Mutating a nanobody against ribosomal protein L7Ae/L30e/S12e/Gadd45

The target was ribosomal protein L7Ae/L30e/S12e/Gadd45 from Peptococcaceae: MLQPMYQLLGLACRAGKLVSGDLAVKDAVAGGKGKLLLIAGDCSERTSNNFKQLALKYKIPLLECSTKADLGGSIGKTPRSVAVVIGDDFAQGVLKAAENGGVSVVKL

The starting nanobody, numbered sequentially like the target, was: QVQLVESGGGLVQAGGSLRLSCAVSGRTSSIGNMGWFRQAPGKEREFVAGIILEYDFTYVADSAKGRFTISRDNAKNSVYLQMDSLKPEDTALYYCAAEVPGEYFRGIEPDGYDYWGQGTQVTVSS

Folding the sequences together gives this model.
Amino acid sequence: MLQPMYQLLGLACRAGKLVSGDLAVKDAVAGGKGKLLLIAGDCSERTSNNFKQLALKYKIPLLECSTKADLGGSIGKTPRSVAVVIGDDFAQGVLKAAENGGVSVVKL
Amino acid sequence: QVQLVESGGGLVQAGGSLRLSCAVSGRTSSIGNMGWFRQAPGKEREFVAGIILEYDFTYVADSAKGRFTISRDNAKNSVYLQMDSLKPEDTALYYCAAEVPGEYFRGIEPDGYDYWGQGTQVTVSS
Repeated sequence: MLQPMYQLLGLACRAGKLVSGDLAVKDAVAGGKGKLLLIAGDCSERTSNNFKQLALKYKIPLLECSTKADLGGSIGKTPRSVAVVIGDDFAQGVLKAAENGGVSVVKL
Repeated sequence: QVQLVESGGGLVQAGGSLRLSCAVSGRTSSIGNMGWFRQAPGKEREFVAGIILEYDFTYVADSAKGRFTISRDNAKNSVYLQMDSLKPEDTALYYCAAEVPGEYFRGIEPDGYDYWGQGTQVTVSS
């Protein structure tokens, strides 16, 4: 059984409430749909900084996941540097699961 | 080893409300997720609402959002679907289902659920 946070990310993806990949995530956030950003802990410093600044600009909470492989695997895809949850209910569920599991939430 | 019995269906006018109940019995410790599905004649069974029991996390299909609420009562081993602002399009046979999760919760996919009730009919008239 995956950690609760990753199980909920997978469910969000199946429900059509998560997008992944740099361009898709930027588009969703700029369109006002992004509710929770996720970045992989092993992505490049440039990628990490870009999406942290995007989260700050749009006042979106951000979680730092363990690896690109874990993030991609949780949603049934190849390694992913970034994803965004676009449903309020899923975003709150993922945040709660992350806090219970000791995953750091970037406070804005 | 798990039995699910739905109740609370019936005939109601558009705009009305119903509360469906699902009584859960048997060896329930392996159940991680419960859901409500519905099937109208000639249509495929579709997801309505679900609850992840460990996290008390609920999720609802877009067609039911704002109108339907899933909840549970651990003391009664029961799951409920509160249906408000009912429409004729909500007419269907409503099923309670339970998932014993593998690596992932299948959540919205009927074939991911291991146990099913017999269903309770909801009919919404104009």

All structures and effects here were computed, and none was confirmed by experiment.

The first mutant had glutamine in place of Glu103 and methionine in place of Gly107, both in CDR3. Glu103 had grazed the target's Leu2 and Gln7, and Gly107 its Leu11. The pair was predicted to improve binding and became the reference. Gln103 remained peripheral, while Met107 packed against Leu11, plausibly covering hydrophobic surface that glycine could not. Binder Tyr59 traded Leu11 for the target's Asp89, which also formed a salt bridge with framework Lys65. Neither mutation was tested alone.

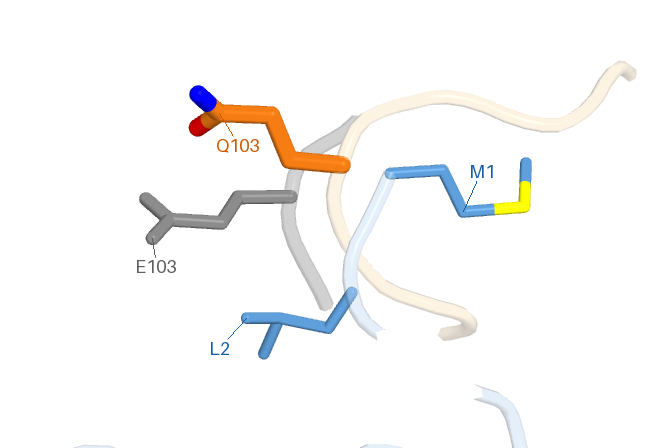
Glutamine in place of Glu103 near target Met1 and Leu2, with the old side chain gray, the new one orange and target residues blue. These views use one predicted model apiece and draw its polar contacts as dashes; the text goes by what most predictions agree on, which may be fewer bonds.

Next, CDR2 received glycine in place of Phe57 and valine in place of Thr58. Phe57 had rested on the target's Leu8, Phe90 and Gly93, while Thr58 only brushed Asp89. This was predicted to be very harmful, and no reliable complex emerged. Removing the ring probably left a hydrophobic patch uncovered, though valine may have contributed.

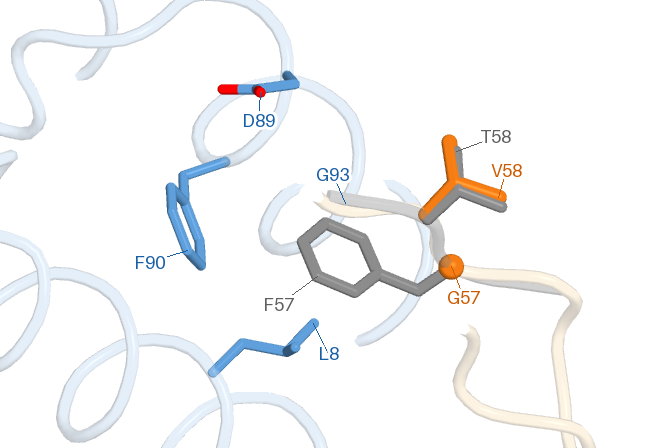
Gly57 and Val58 overlaid on the reference pose, with target Leu8, Asp89, Phe90 and Gly93.

Another CDR2 mutant carried threonine in place of Tyr55 and asparagine in place of Tyr59. Tyr55 had touched the target's Pro4 and hydrogen-bonded to Gln7, and Tyr59 had lain against Ala15, Asp89 and Phe90. Binding was predicted to be severely impaired, with no dependable placement of the nanobody. These small polar residues may have covered too little surface, but their effects could not be separated.

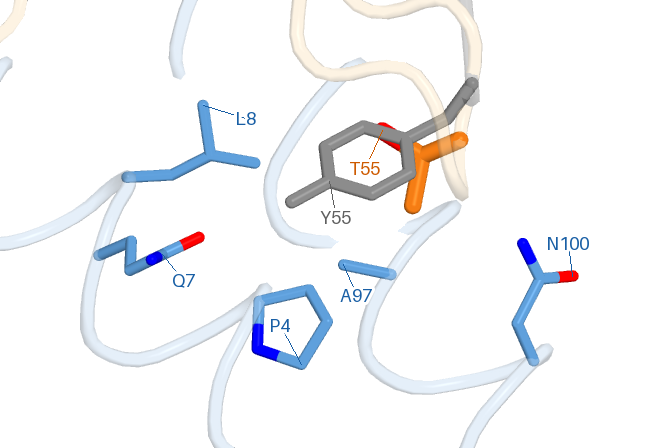
Threonine in place of Tyr55, with target Pro4, Gln7 and Leu8.

Glutamate in place of Ile108 changed a CDR3 residue that had packed against the target's Ala15. The mutation was predicted to be very harmful and left the binding mode uncertain. A carboxylate would likely be costly to bury against alanine's methyl group.

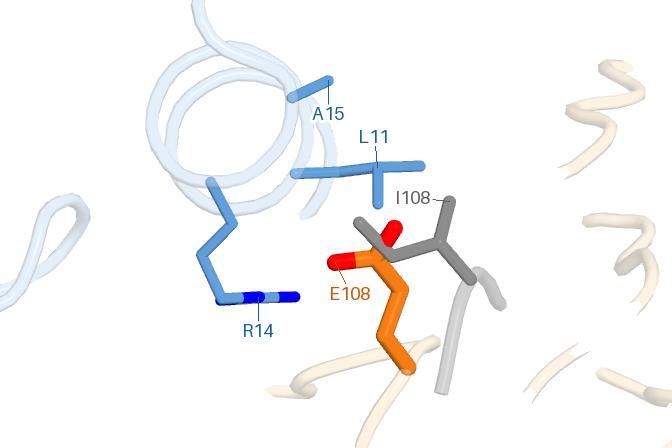
Glutamate in place of Ile108, with target Leu11, Arg14 and Ala15.

Methionine in place of Tyr55 was then combined with leucine in place of Phe105 in CDR3. Tyr55 had contacted the target's Pro4 and Gln7, and Phe105 had leaned on Gln7 while its backbone hydrogen-bonded to Arg14. Together they were predicted to improve binding greatly, and this mutant became the reference. Met55 gave up the hydrogen bond to Gln7 but packed on Pro4 and Leu8. Leu105 kept the earlier contacts and reached Gly10. Binder Tyr104 shifted from the target's Leu2 to Gln7, and binder Glu109 formed a salt bridge with Arg14. Aliphatic side chains may have fitted this helical surface more closely, though neither mutation could be credited alone.

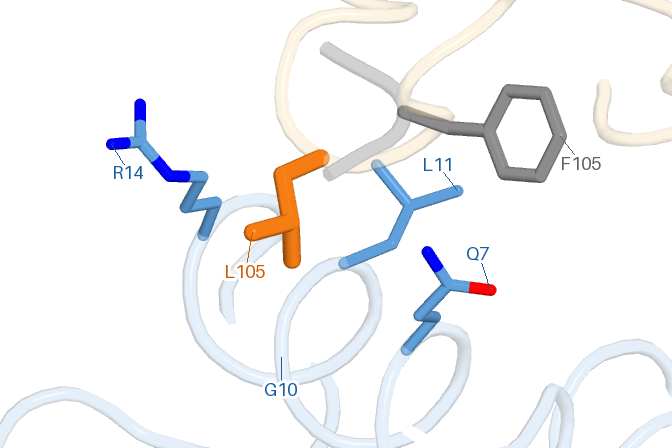
Leucine in place of Phe105, with target Gln7, Gly10, Leu11 and Arg14.

The following mutant had valine in place of Met55 and isoleucine in place of Leu105. Met55 had covered the target's Pro4 and Leu8, and Leu105 had engaged Gln7, Gly10 and Arg14. This pair was predicted to impair binding. Val55 only skimmed Pro4 and Lys96. Ile105 lost Gly10, and its backbone hydrogen bond moved from Arg14 to Gln7. Branching close to the backbone may have shifted CDR3, since binder Tyr104 also left Gln7 and Ile108 moved from Arg14 to Leu11.

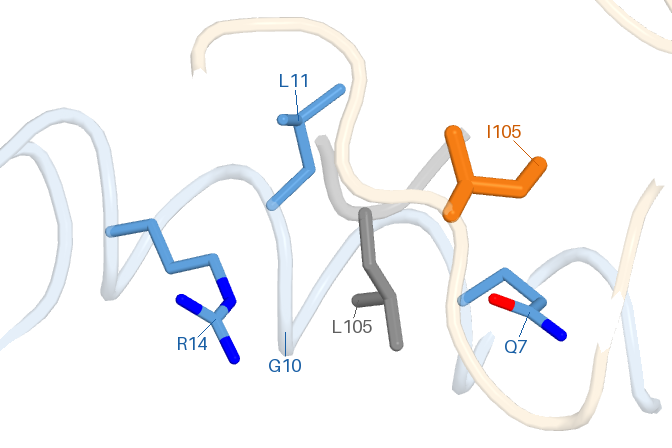
Isoleucine in place of Leu105, with target Gln7, Gly10, Leu11 and Arg14.

Lysine in place of Tyr59 altered the CDR2 residue lying on the target's Ala15, Asp89 and Phe90. It was predicted to impair binding severely, and no credible complex formed. Although lysine could in principle pair with Asp89, it probably could not replace the ring's broad packing surface.

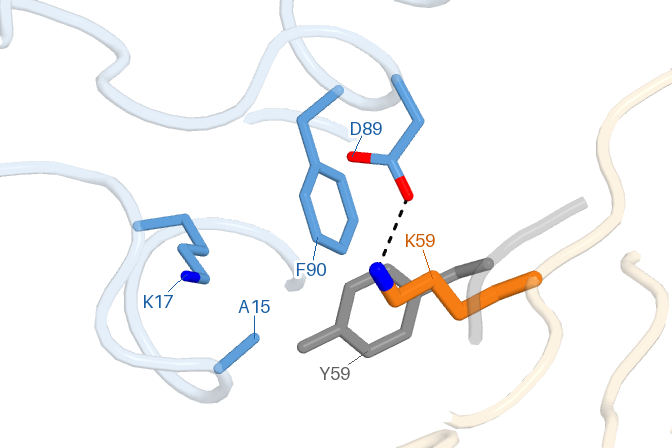
Lysine in place of Tyr59, with target Ala15, Lys17, Asp89 and Phe90.

Aspartate in place of Glu109 shortened the CDR3 side chain that had formed a salt bridge with the target's Arg14. The change was predicted to be very harmful. Asp109 made no lasting target contact, suggesting that the same charge on a shorter side chain could not reach the arginine.

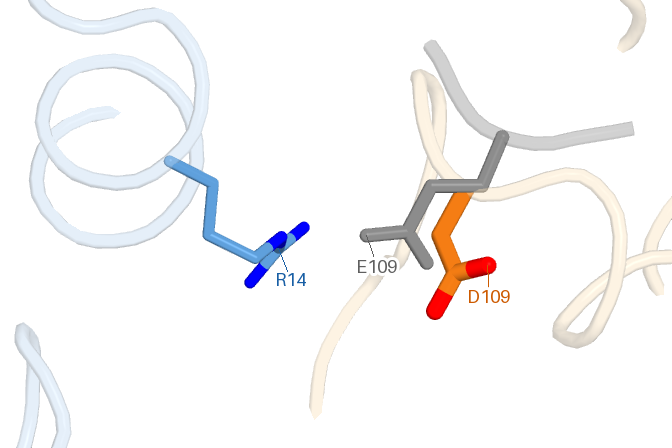
Aspartate in place of Glu109, with target Arg14.

Leucine in place of Phe57 came next, with arginine in place of Tyr59. Between them, the two CDR2 rings had covered the target's Leu8, Ala15, Asp89, Phe90 and Gly93. A large loss of binding was predicted, and the nanobody had no trustworthy position. Losing aromatic packing around Phe90 was a likely cause, with each mutation's share unknown.

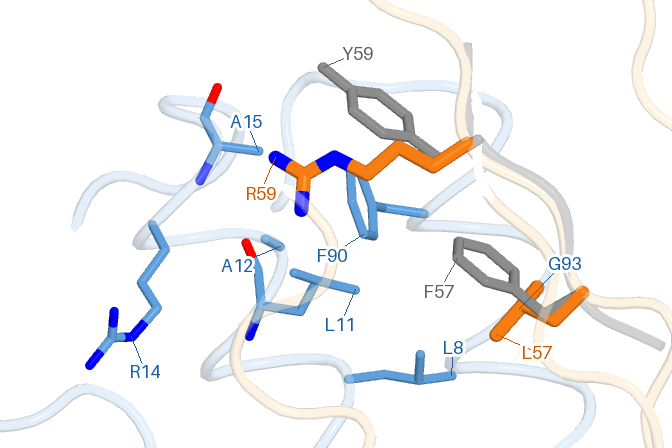
Leu57 and Arg59 overlaid on the reference pose, with target Leu8, Leu11, Ala15, Phe90 and Gly93.

Valine in place of Phe57 was tried alone, at the site contacting the target's Leu8, Asp89, Phe90 and Gly93. It was predicted to be very harmful, with no convincing docked arrangement. Hydrophobicity was apparently insufficient: a large, flat ring can span this patch and lie close to glycine, where no side chain intervenes.

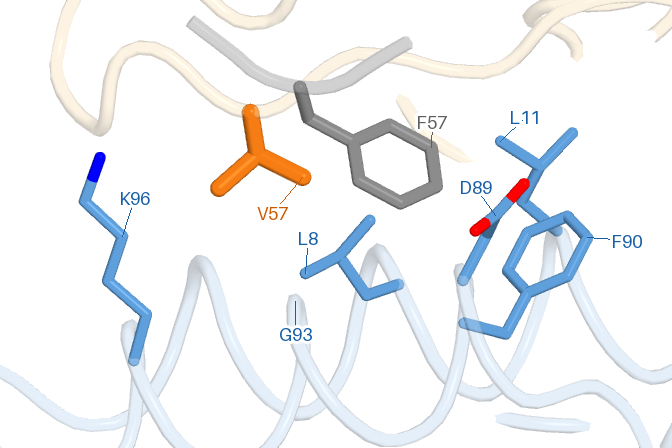
Valine in place of Phe57, with target Leu8, Asp89, Phe90 and Gly93.

Valine in place of Met55 was also tried alone, replacing the side chain on the target's Pro4 and Leu8. It was predicted to be helpful and became the reference. Val55 packed only on Pro4, but binder Tyr104 now reached Leu8 and Ile108 reached Leu11. The smaller residue may have let CDR3 settle closer. This also pointed to Ile105 as the liability in the earlier pairing.

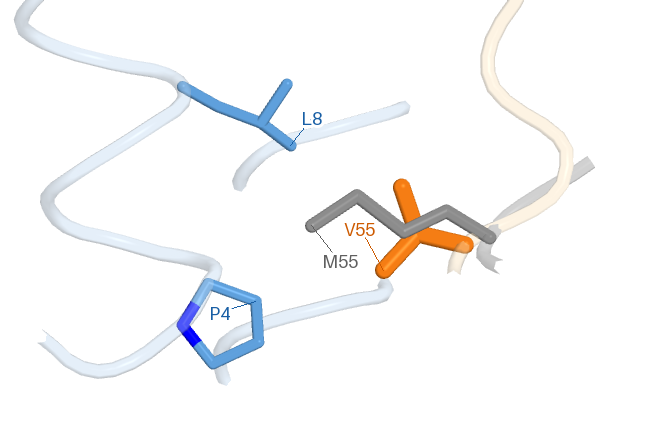
Valine in place of Met55, with target Pro4 and Leu8.

The next mutant carried valine in place of Glu54 in CDR2 and glutamine in place of Arg106 in CDR3. Glu54 had only grazed the target's Pro4, and Arg106 had no persistent target contact. The pair was predicted to impair binding severely and gave no reliable complex. The interface contacts did not explain this result.

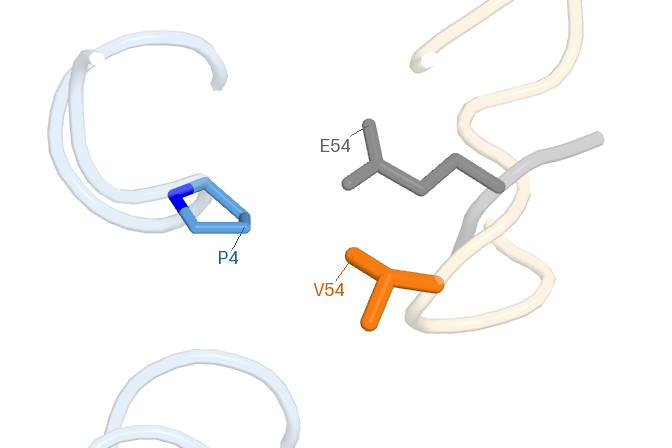
Valine in place of Glu54, with target Pro4.

CDR3 then received lysine in place of Tyr104 and phenylalanine in place of Leu105. Tyr104 had packed against the target's Pro4, Gln7 and Leu8, and Leu105 against Gly10 and Arg14. This was predicted to be very harmful, leaving the placement unresolved. Phe105 had been accommodated in the starting design, so a charge on the largely nonpolar patch under position 104 was the likelier cause, though it was not isolated.

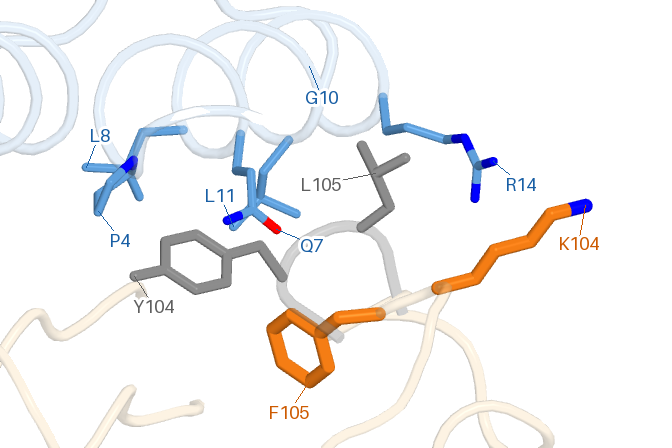
Lys104 and Phe105 overlaid on the reference pose, with target Pro4, Gln7, Leu8, Gly10 and Arg14.

Phenylalanine in place of Tyr104 was paired with glycine in place of Met107. The tyrosine had covered the target's Pro4, Gln7 and Leu8, and the methionine Leu11. Binding was predicted to be greatly impaired, and no dependable complex was found. Lost packing on Leu11 or added loop flexibility could have been responsible, as could the missing tyrosine hydroxyl.

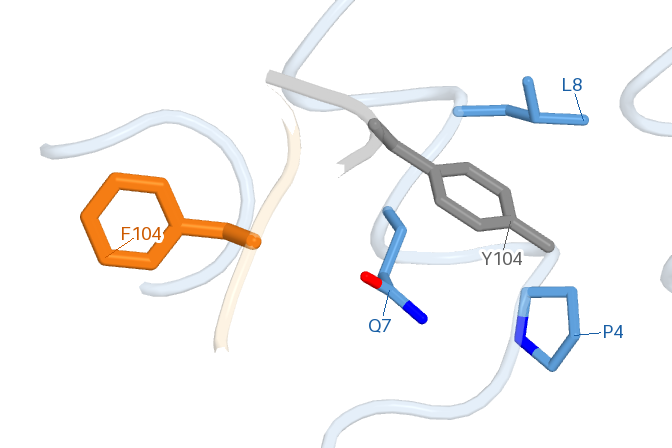
Phenylalanine in place of Tyr104, overlaid on the reference pose, with target Pro4, Gln7 and Leu8.

Another mutant had tryptophan in place of Val55 and tyrosine in place of Ile108. Val55 had touched the target's Pro4, and Ile108 its Leu11, Arg14 and Ala15. The combination was predicted to be very harmful. Trp55 spread over Pro4, Gln7 and Leu8, while Tyr108 hydrogen-bonded to the Leu11 backbone and kept Arg14 and Ala15. However, binder Tyr104 left Pro4 and Leu8 for Leu11, and Leu105 lost Gly10. The bulky rings seemed to gain their contacts by displacing well-fitted neighbors.

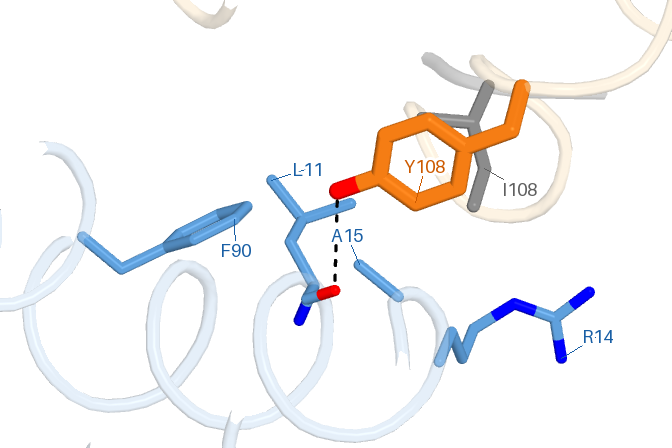
Tyrosine in place of Ile108, with target Leu11, Arg14, Ala15 and Phe90.

Aspartate in place of Tyr104 replaced the ring on the target's Pro4, Gln7 and Leu8. It was predicted to impair binding strongly. Asp104 merely brushed Arg14, binder Leu105 slipped from Gly10 to Gln7, and framework Lys65 came near the like-charged target Lys17. A short, charged side chain probably could not anchor the loop on this patch.

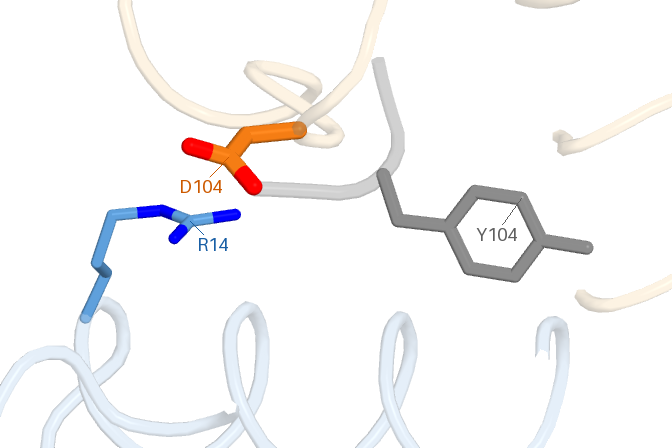
Aspartate in place of Tyr104 near target Arg14, with the reference binder overlaid on the mutant pose.

Proline in place of Thr58 was combined with glutamine in place of Tyr59. Thr58 had lightly touched the target's Asp89, and Tyr59 had packed on Ala15, Asp89 and Phe90. The pair was predicted to be very harmful, with no credible binding mode. Loss of the ring was again a plausible cause, and proline may also have distorted the backbone.

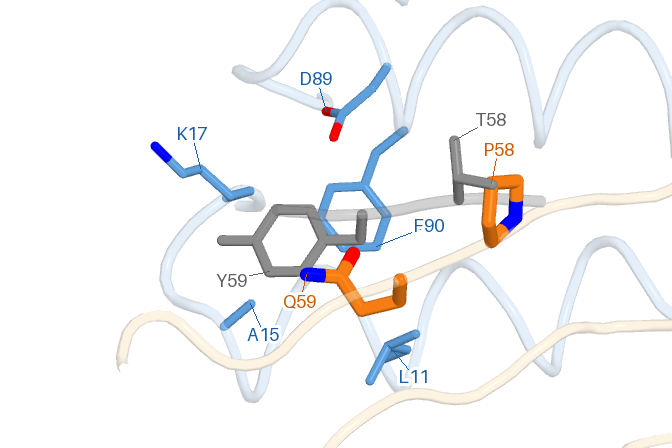
Pro58 and Gln59, with target Leu11, Ala15, Lys17, Asp89 and Phe90.

The best design carried Val55, Gln103, Leu105 and Met107. It had a confidently modelled interface and was predicted to bind far better than the start: QVQLVESGGGLVQAGGSLRLSCAVSGRTSSIGNMGWFRQAPGKEREFVAGIILEVDFTYVADSAKGRFTISRDNAKNSVYLQMDSLKPEDTALYYCAAEVPGQYLRMIEPDGYDYWGQGTQVTVSS

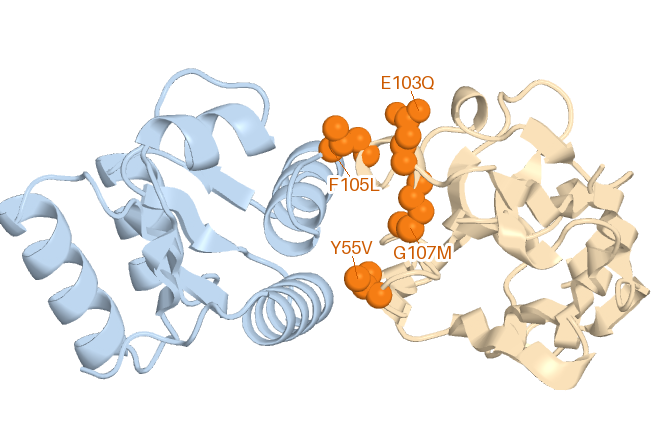
The final complex, with the target pale blue, the binder pale orange and side chains that differ from the start as orange spheres.

Against this target, the predictions favored close, mostly hydrophobic packing on its helices. In CDR2, that meant aromatic Phe57 over the target's Leu8, Phe90 and Gly93, Tyr59 over Ala15, Asp89 and Phe90, and a compact valine at 55 against Pro4. In CDR3, it meant Tyr104 on Pro4, Gln7 and Leu8, and leucine rather than isoleucine at 105 on Gly10 and Arg14. Aliphatic Met107 and Ile108 covered the target's Leu11, with Ile108 extending to Arg14 and Ala15.

Charge suited the edges, where framework Asp62 and Lys65 paired with the target's Lys17 and Asp89. Glutamate was favored over aspartate at binder position 109, although its salt bridge was not among the final contacts. The predictions argued against shrinking the ring at 57, placing charges at 59, 104 or 108, and adding bulky rings at 55 and 108 together.